Side-chain swaps in an antibody Fv against a Flavobacterium DUF4907 protein

The site on this DUF4907 domain-containing protein mixes nonpolar side chains with lysines and arginine, across a helix end, adjoining strands and loops. A binder must cover the greasy surface while accommodating positive charges and exposed backbone groups. All structures and binding outcomes here come from computation, and none has been measured.

Target: MKNQFIVVLIIVCLIGCRKEPQFSTATFQTRNGWGYTIAINKKVVIKQSIIPTVVGNQSFVTKKEALKTAAVVLRKLKRFGNPTLTKNEIDSLQITYQHE

Starting Fv: VH: DVQLQESGPSLVKPSQTLSLTCSVTGDSPSRDPWSWIRKFPGNRLEYMGYVDDDGDTHYNPSLKSRISITRDTSKNQYYLDLNSVTTEDTATYYCANKPGDYWGQGTLVTVSA VL: DIVLTQSPATLSVTPGNSVSLSCRASQSVGFLVHWYQQKSHESPRLLIKYAWFQDSGIPSRFSGSGSGTDFTLSINSVETEDFGMYFCQQRFTRLPTFGGGTKLEIK

Folding the sequences together gives this model.
């Protein structure tokens, strides 16, 4: 038996060789609640400690609300444009916050 | 992967409507916006606008009254209409996925009497 | 509109040397700058997205850096296939804008 070649699983290499950006979100605890981060290949590119557009610099009450908001920001970031949320976008998420 | 191909006339007379088609083949993301971008003589690039998967549009304000971008999802085609053209609209026109993740070949359109 | 100013307009280089291309924004655009290459008679090709992330299939000699208003595209050990036009683009607003370009040419 001469010159036996070991077949390498090329499909796994081809999948692993294509470098697509890996987006991730995480939460972090603030003084008064929760914020979120968005990272690209583990490099944090957005860190948001307060609910955008809301008076009083309030953090998110729960991790779930922070992540729900981050998902919208991530979608905007991936699609096209300014990831900054408008007041109307925040209102449509029905995020819990204190009105003064 | 996705392929984009522009088609339409290469010569248009002033005051007419410039109409172009972008045909998209391959594995295209159905929810991405699709853009039209043009390059003038002298290498200046101008973003013209987009249409998204819901049919919503956003246009460059400098073109707002003259531009229409539409789509036909059954044909996987995207259309540019630019009304009332002048010689200053002479450019190479590209369709693109998002604001330029993938580009078509481009088509030169000359506006001349 | 956000104006992107690219410098230099033309950059002459001997293959094998390294270069840096500058893009300066008229206001902060965060990290939302993309870089494109366009060779003669070709369509633009995305090189770098989100200021620093190489697009799929782009050689490692291309890298991006910067945030806010100042951005740089670096090409380590320029190859003959790299000559052509380079454009930056901001995606911070719903109206993306492009820089005027840098022509990379053989010295």
């Amino acid at each position: 038996m001469k010159n036996q070649f070991i077949v390498v699983l090329i499909i796994v290499c081809l999948i692993g060789c294509r470098k697509e950006p890996q987006f991730s979100t995480a939460t972090f605890q603030t003084r008064n609640g929760w914020g979120y981060t968005i990272a690209i290949n583990k490099k944090v590119v957005i860190k948001q400690s307060i609910i955008p557009t809301v008076v009083g610099n309030q953090s998110f009450v729960t991790k779930k609300e922070a992540l729900k908001t981050a998902a919208v920001v991530l979608r905007k970031l991936k699609r096209f444009g300014n990831p900054t949320l408008t007041k109307n976008e925040i209102d449509s998420l029905q995020i819990t916050y204190q009105h003064e | 992967d996705v392929q984009l191909q522009e088609s339409g006339p290469s010569l248009v007379k002033p005051s007419q409507t410039l109409s172009l088609t972008c045909s998209v083949t391959g594995d295209s993301p159905s929810r991405d916006p699709w853009s039209w971008i043009r390059k003038f003589p002298g290498n200046r690039l101008e973003y013209m606008g987009y249409v998204d998967d819901d049919g919503d549009t956003h246009y460059n304000p400098s073109l707002k009254s003259r531009i229409s971008i539409t789509r036909d999802t059954s044909k996987n085609q995207y259309y540019l209409d630019l009304n009332s053209v002048t010689t200053e609209d002479t450019a190479t026109y590209y369709c693109a996925n998002k604001p330029g993740d993938y580009w078509g070949q481009g088509t030169l359109v000359t506006v001349s009497a | 509109d956000i104006v992107l100013t690219q410098s230099p307009a033309t950059l002459s280089v001997t293959p094998g040397n390294s270069v840096s291309l500058s893009c300066r924004a008229s206001q902060s655009v965060g990290f939302l700058v993309h870089w494109y290459q366009q060779k003669s008679h070709e369509s633009p090709r995305l090189l770098i997205k989100y200021a620093w992330f190489q697009d799929s299939g782009i050689p490692s000699r291309f890298s991006g850096s910067g945030s806010g208003t100042d951005f740089t595209l670096s090409i380590n050990s320029v190859e003959t296939e790299d000559f052509g036009m380079y454009f930056c683009q901001q995606r911070f607003t719903r109206l993306p804008t492009f820089g005027g370009g840098t022509k990379l040419e053989i010295k």

Numbering is sequential along each chain. Residues labelled heavy or light belong to the binder, and all others to the target. Initially, the heavy chain meets Lys78, Arg79 and Phe80 at the helix end, while light-chain aromatics cover Leu77 and the strands. This design is the current lead until a step improves on it.

Step 1. With heavy Asp53→Gly and Pro99→Ala, the modelled interface is essentially unchanged, and the lead stays. Heavy Asp53 in CDR-H2 only grazes Arg79, so little is lost with glycine. In CDR-H3, alanine rests against Phe80 as proline does, suggesting that the ring is dispensable.

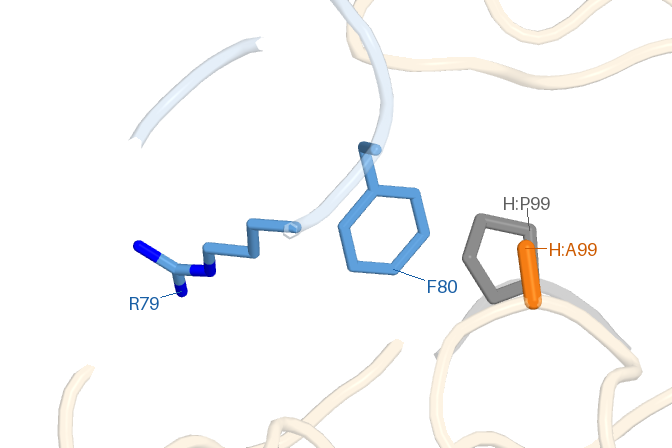
Heavy Pro99→Ala near Arg79 and Phe80, with the old side chain gray, the new one orange and target residues blue. Here and below, any dashes link polar atoms that lie close in one sampled model; the description keeps to bonds found in a majority of the models.

Step 2. Heavy Asp53→Ser joins light Tyr50→Phe, Ser56→Phe and Arg91→Gly, and the predicted effect is strongly negative. No reliable placement emerges. Of the original residues, only light Tyr50 in CDR-L2 is well engaged, against Phe23, Ile40 and Leu77, but its lost hydroxyl cannot be separated from the other changes.

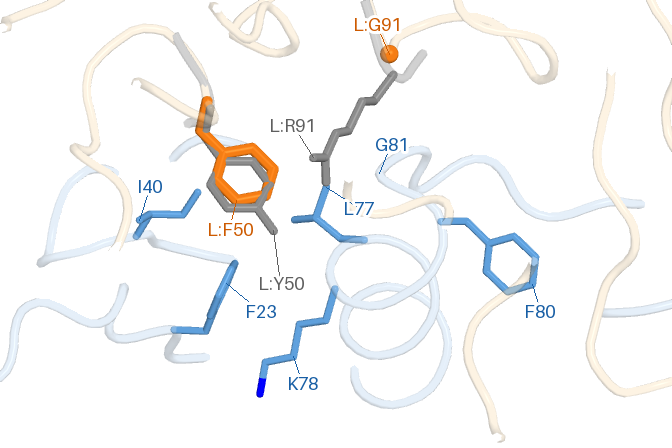
Light Tyr50→Phe and Arg91→Gly with Phe23, Ile40, Leu77 and Phe80.

Step 3. After heavy Tyr50→Ala and light Tyr50→Pro, the modelled interface deteriorates sharply, leaving the binding position uncertain. The heavy tyrosine covers Phe80 and the light one the patch around Ile40. Removing both rings probably strips away too much nonpolar contact.

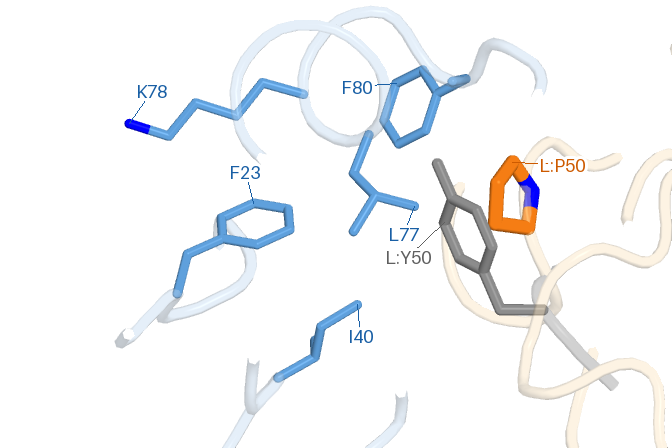
Light Tyr50→Pro beside Phe23, Ile40 and Leu77.

Step 4. Light Phe31→Tyr and Ser56→Gly have a neutral predicted effect and are not kept. In CDR-L1, light Phe31 touches Val45, Ile46 and Leu77, whereas the more polar tyrosine lies against Lys43 and Val45, apparently an even trade. Light position 56 remains peripheral, near Lys19.

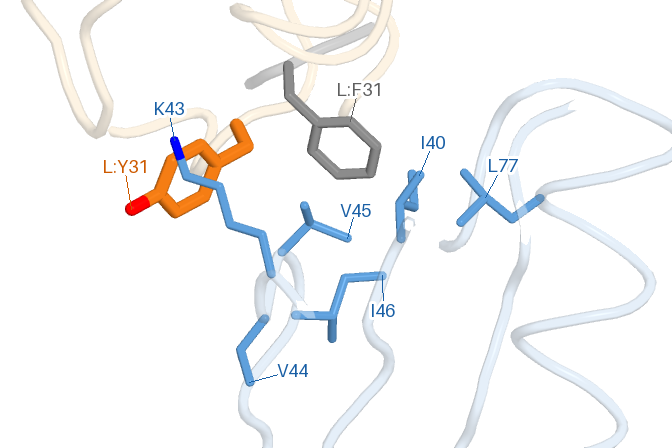
Light Phe31→Tyr among Lys43, Val45, Ile46 and Leu77.

Step 5. Heavy Pro99→Asn with light Trp52→Phe, Phe53→Gly and Arg94→Pro has a large negative predicted effect. The complex has no dependable arrangement. Glycine removes the CDR-L2 ring that meets Glu20, Pro21 and Asn41, and asparagine puts a polar group where proline meets Phe80. Either could contribute, as could the other swaps.

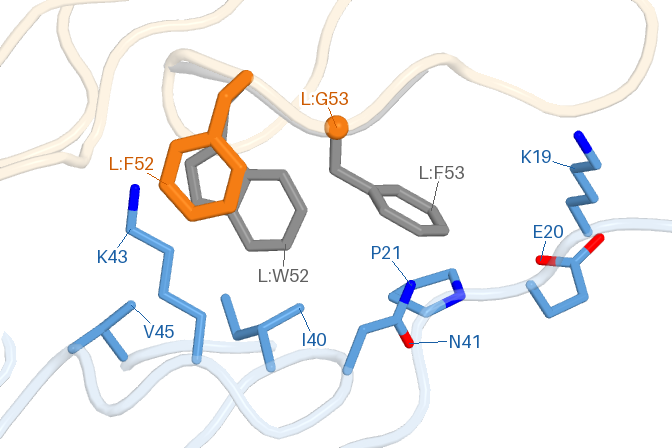
Light Trp52→Phe and Phe53→Gly, overlaid on the earlier pose, near Pro21, Ile40 and Lys43.

Step 6. With heavy Pro99→Ile and light Leu32→Lys, the modelled interface deteriorates severely, and the Fv cannot be placed with confidence. Light Leu32 in CDR-L1 sits against Pro83. A charge may be costly in this nonpolar spot, although this pair does not isolate it.

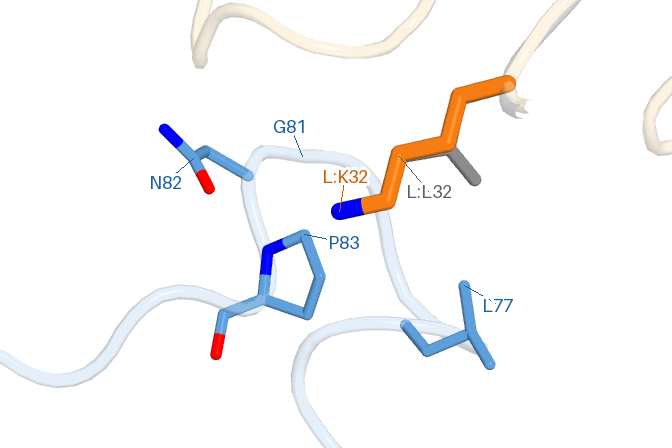
Light Leu32→Lys, overlaid on the earlier pose, near Leu77 and Pro83.

Step 7. Heavy Pro99→Ile is combined with light Gly30→Gln, Trp52→Phe and Phe53→Leu. The modelled interface improves, and all four enter the current lead. Where glycine has no lasting contact, light Gln30 reaches Ile46 and hydrogen-bonds to the Lys47 backbone. Light Phe52 meets Lys43 and Val45 instead of Ile40 and Lys43, light Leu53 retains Pro21, and heavy Ile99 shifts from Phe80 to Gly81. Light Leu32 gains Ile46, while heavy Arg31 loses a backbone hydrogen bond to Arg79. Credit cannot be divided, but the tolerated isoleucine points to the lysine as the problem in step 6.

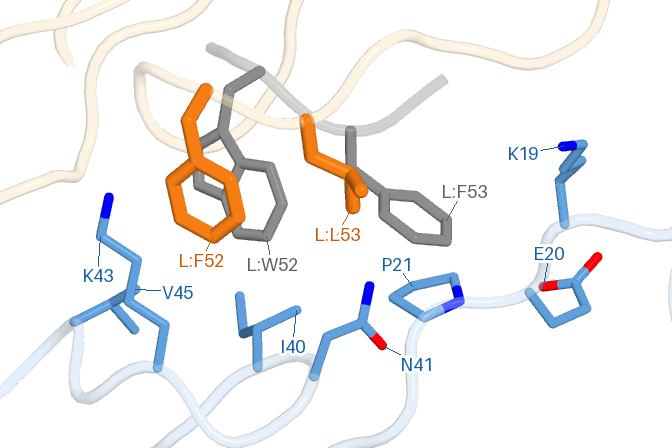
Light Trp52→Phe and Phe53→Leu with Pro21, Ile40, Lys43 and Val45.

Step 8. For light Phe31→Leu, Tyr50→Arg, Phe52→Gly and Leu53→His, the predicted effect is strongly negative. Light Leu31 preserves the lead's contacts with Lys43 and Val45, but CDR-L2 largely lets go: arginine keeps only Ile40, glycine holds nothing, and histidine leaves Pro21 to brush Asn41. Lost hydrophobic cover is the likely cause.

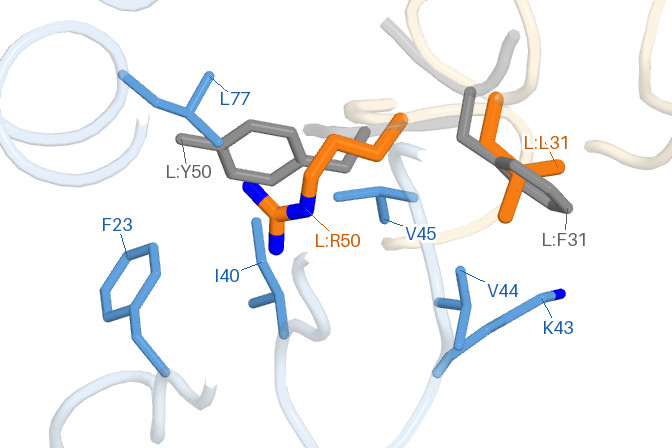
Light Phe31→Leu and Tyr50→Arg near Phe23, Ile40, Val45 and Leu77.

Step 9. Heavy Pro33→Val and light Arg91→Met make the modelled interface deteriorate markedly. Valine in CDR-H1 still meets Phe80, and methionine in CDR-L3 settles against Gly81, which arginine only skims. However, heavy Tyr50 loses Phe80, heavy Ile99 loses Gly81, and heavy Lys98 moves its hydrogen bond from the Lys78 backbone to that of Phe80. The proline may help shape this region.

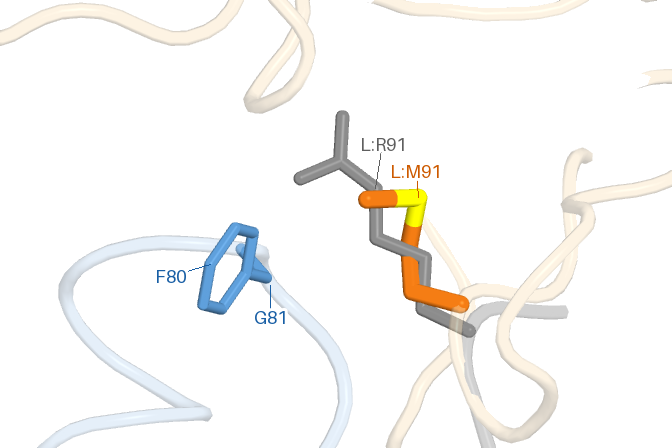
Light Arg91→Met beside Phe80 and Gly81.

Step 10. With heavy Pro33→Leu, Asp52→Glu and Asp54→Pro, plus light Phe52→Ile, the predicted effect is heavily negative. Neither aspartate holds the target in the lead, and the longer glutamate approaches Glu89, where repulsion is expected. Light Ile52 keeps Lys43 but loses Val45. Although heavy Leu33 touches Phe80, heavy Tyr50 again loses it.

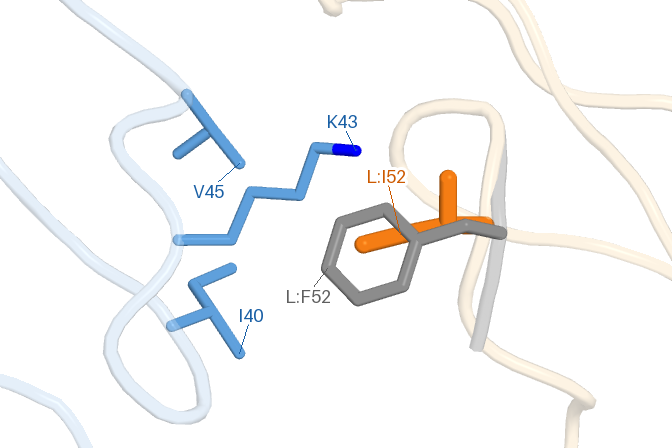
Light Phe52→Ile near Ile40, Lys43 and Val45.

Step 11. Following light Leu32→Tyr and Phe52→Tyr, the modelled interface deteriorates greatly, with no trustworthy docking. Light Leu32 lies against both Ile46 and Pro83, where tyrosine may be too bulky. The added hydroxyl near Lys43 and Val45 could also contribute.

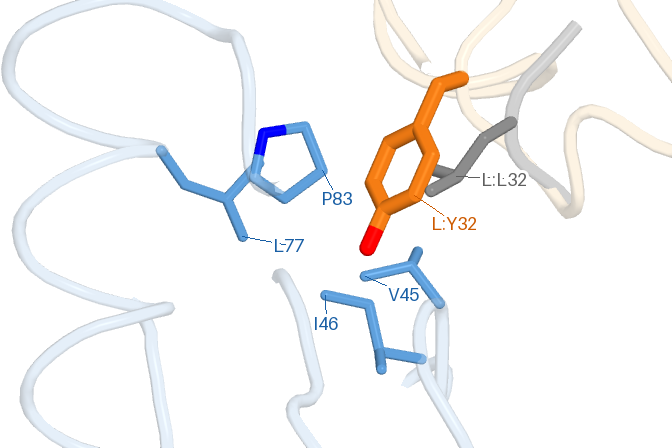
Light Leu32→Tyr among Val45, Ile46, Leu77 and Pro83.

Step 12. Heavy Asp54→Gln and light Tyr50→Leu have a negative predicted effect. Heavy position 54 stays clear of the target. Leucine keeps Leu77 and reaches Gly81 but gives up Phe23 and Ile40, and the Fv shifts. Neighbouring light-chain rings gain contacts, while the heavy chain loses some with Lys78, Phe80 and Gly81. The tyrosine probably helps set the orientation.

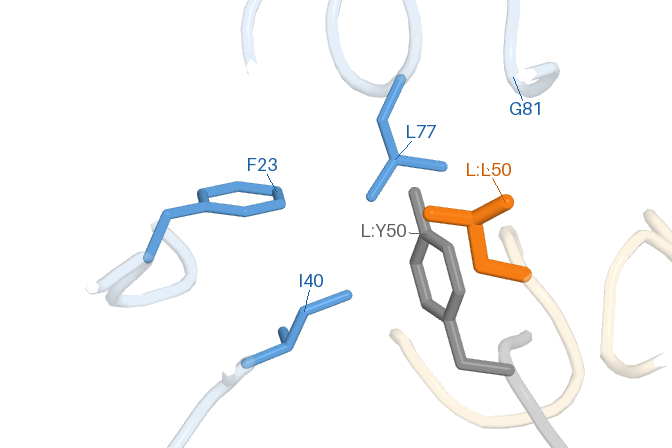
Light Tyr50→Leu with Phe23, Ile40, Leu77 and Gly81.

Step 13. Light Phe31→Lys and Arg91→Met leave the modelled interface about level, so the lead stands. Lysine keeps Lys43 and Val45, adds Val44 and forms a backbone-to-backbone hydrogen bond with Val45, so this position seems not to need a ring. Methionine again meets Gly81 as heavy Ile99 loses it.

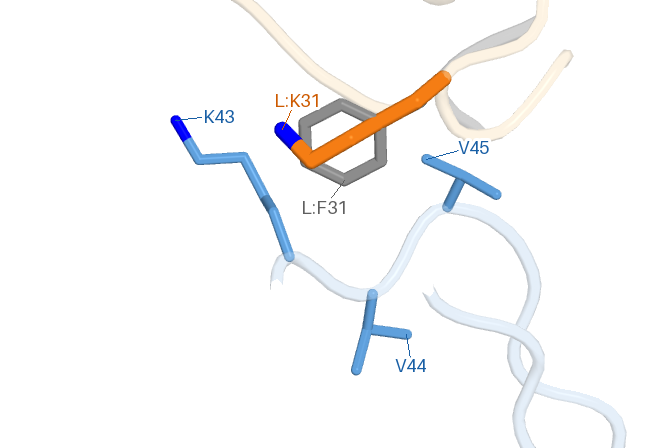
Light Phe31→Lys along Lys43, Val44 and Val45.

Step 14. The predicted effect of light Leu32→Ile and Arg91→Met is neutral, and neither is adopted. Isoleucine, similar in size and chemistry to leucine, preserves the contacts with Ile46 and Pro83. Methionine behaves as before. Its tolerance in two settings implicates heavy Pro33→Val in step 9.

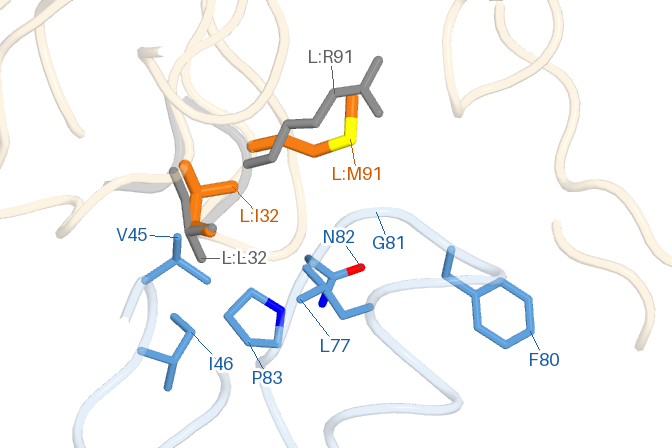
Light Leu32→Ile and Arg91→Met near Ile46, Gly81 and Pro83.

Step 15. Under light Phe31→Asn, Tyr50→Glu, Leu53→Ile and Arg91→Ile, the modelled interface deteriorates steeply, and no convincing complex forms. A carboxylate is a poor match for Phe23, Ile40 and Leu77, making the glutamate a plausible but unisolated cause.

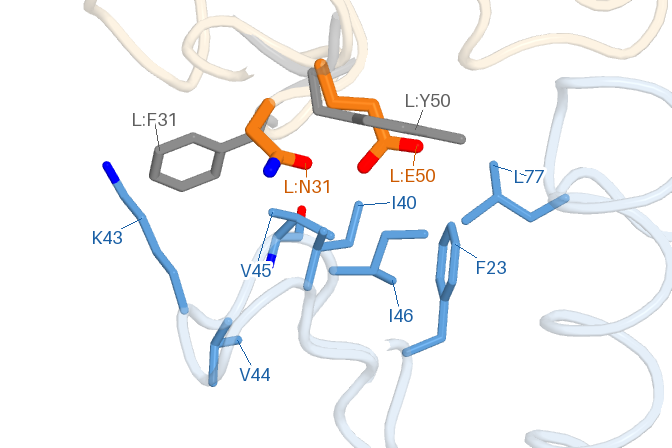
Light Phe31→Asn and Tyr50→Glu, overlaid on the earlier pose, near Phe23, Ile40, Val45 and Leu77.

Step 16. Light Phe31→Arg and Arg94→Gln have a positive predicted effect, and both join the current lead. Arginine retains the contacts with Lys43 and Val45, pairs backbone to backbone with Val45, and hydrogen-bonds to the Val44 backbone, a bond that lysine lacks in step 13. In CDR-L3, glutamine keeps Thr84 but releases Thr86. Light Phe52 trades Val45 for Ile40. The strand bonds plausibly help, though neither swap is tested alone.

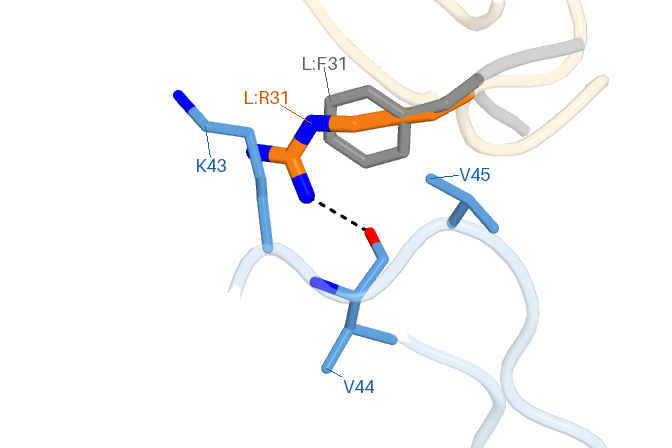
Light Phe31→Arg along Lys43, Val44 and Val45.

Step 17. With light Gln30→Leu and Arg31→Tyr, the modelled interface deteriorates substantially. Leucine cannot bond to the Lys47 backbone and only skims Val45 and Ile46. Tyrosine still lies against Lys43 and Val45 but loses both hydrogen bonds. Light Leu32 also loses Ile46, and light Arg91 a backbone bond to Asn82. Nonpolar contact apparently cannot replace this polar network.

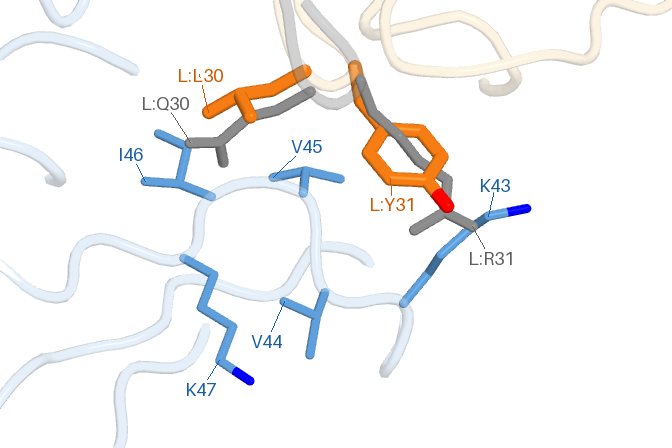
Light Gln30→Leu and Arg31→Tyr along the stretch from Lys43 to Lys47.

The best design is that of step 16, carrying heavy Ile99 and light Gln30, Arg31, Phe52, Leu53 and Gln94. Its interface is confidently modelled and predicted to be far better than the starting one.

Final Fv: VH: DVQLQESGPSLVKPSQTLSLTCSVTGDSPSRDPWSWIRKFPGNRLEYMGYVDDDGDTHYNPSLKSRISITRDTSKNQYYLDLNSVTTEDTATYYCANKIGDYWGQGTLVTVSA VL: DIVLTQSPATLSVTPGNSVSLSCRASQSVQRLVHWYQQKSHESPRLLIKYAFLQDSGIPSRFSGSGSGTDFTLSINSVETEDFGMYFCQQRFTQLPTFGGGTKLEIK

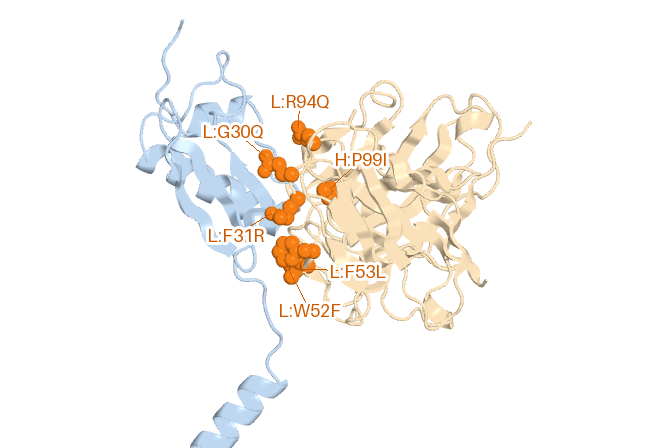
The final complex, with the target pale blue, the binder pale orange and side chains that differ from the start as orange spheres.

The predictions favor hydrogen bonds along the target's strand, flanked by nonpolar cover. Light Gln30 and Arg31 supply long polar side chains for the backbone from Val44 to Lys47. Light position 32 suits leucine or isoleucine against Ile46 and Pro83. Light Tyr50 and Phe52 provide rings over Ile40, Leu77 and Lys43, with a hydrophobic light residue 53 at Pro21. At the helix end, heavy Pro33 and Tyr50 meet Phe80, heavy Lys98 bonds to the Lys78 backbone, and a nonpolar heavy residue 99 sits alongside. The final model adds a salt bridge from heavy Asp53 to Arg79 and CDR-L3 backbone bonds to Asn82 and Thr84, whose individual worth is untested.

Although the evidence comes from combined swaps, the predictions disfavor replacing light Tyr50 or heavy Pro33, putting charge or bulk at light position 32, cutting CDR-L2 side chains down to glycine, extending an acid toward Glu89, and trading the strand's hydrogen bonds for hydrophobic contact.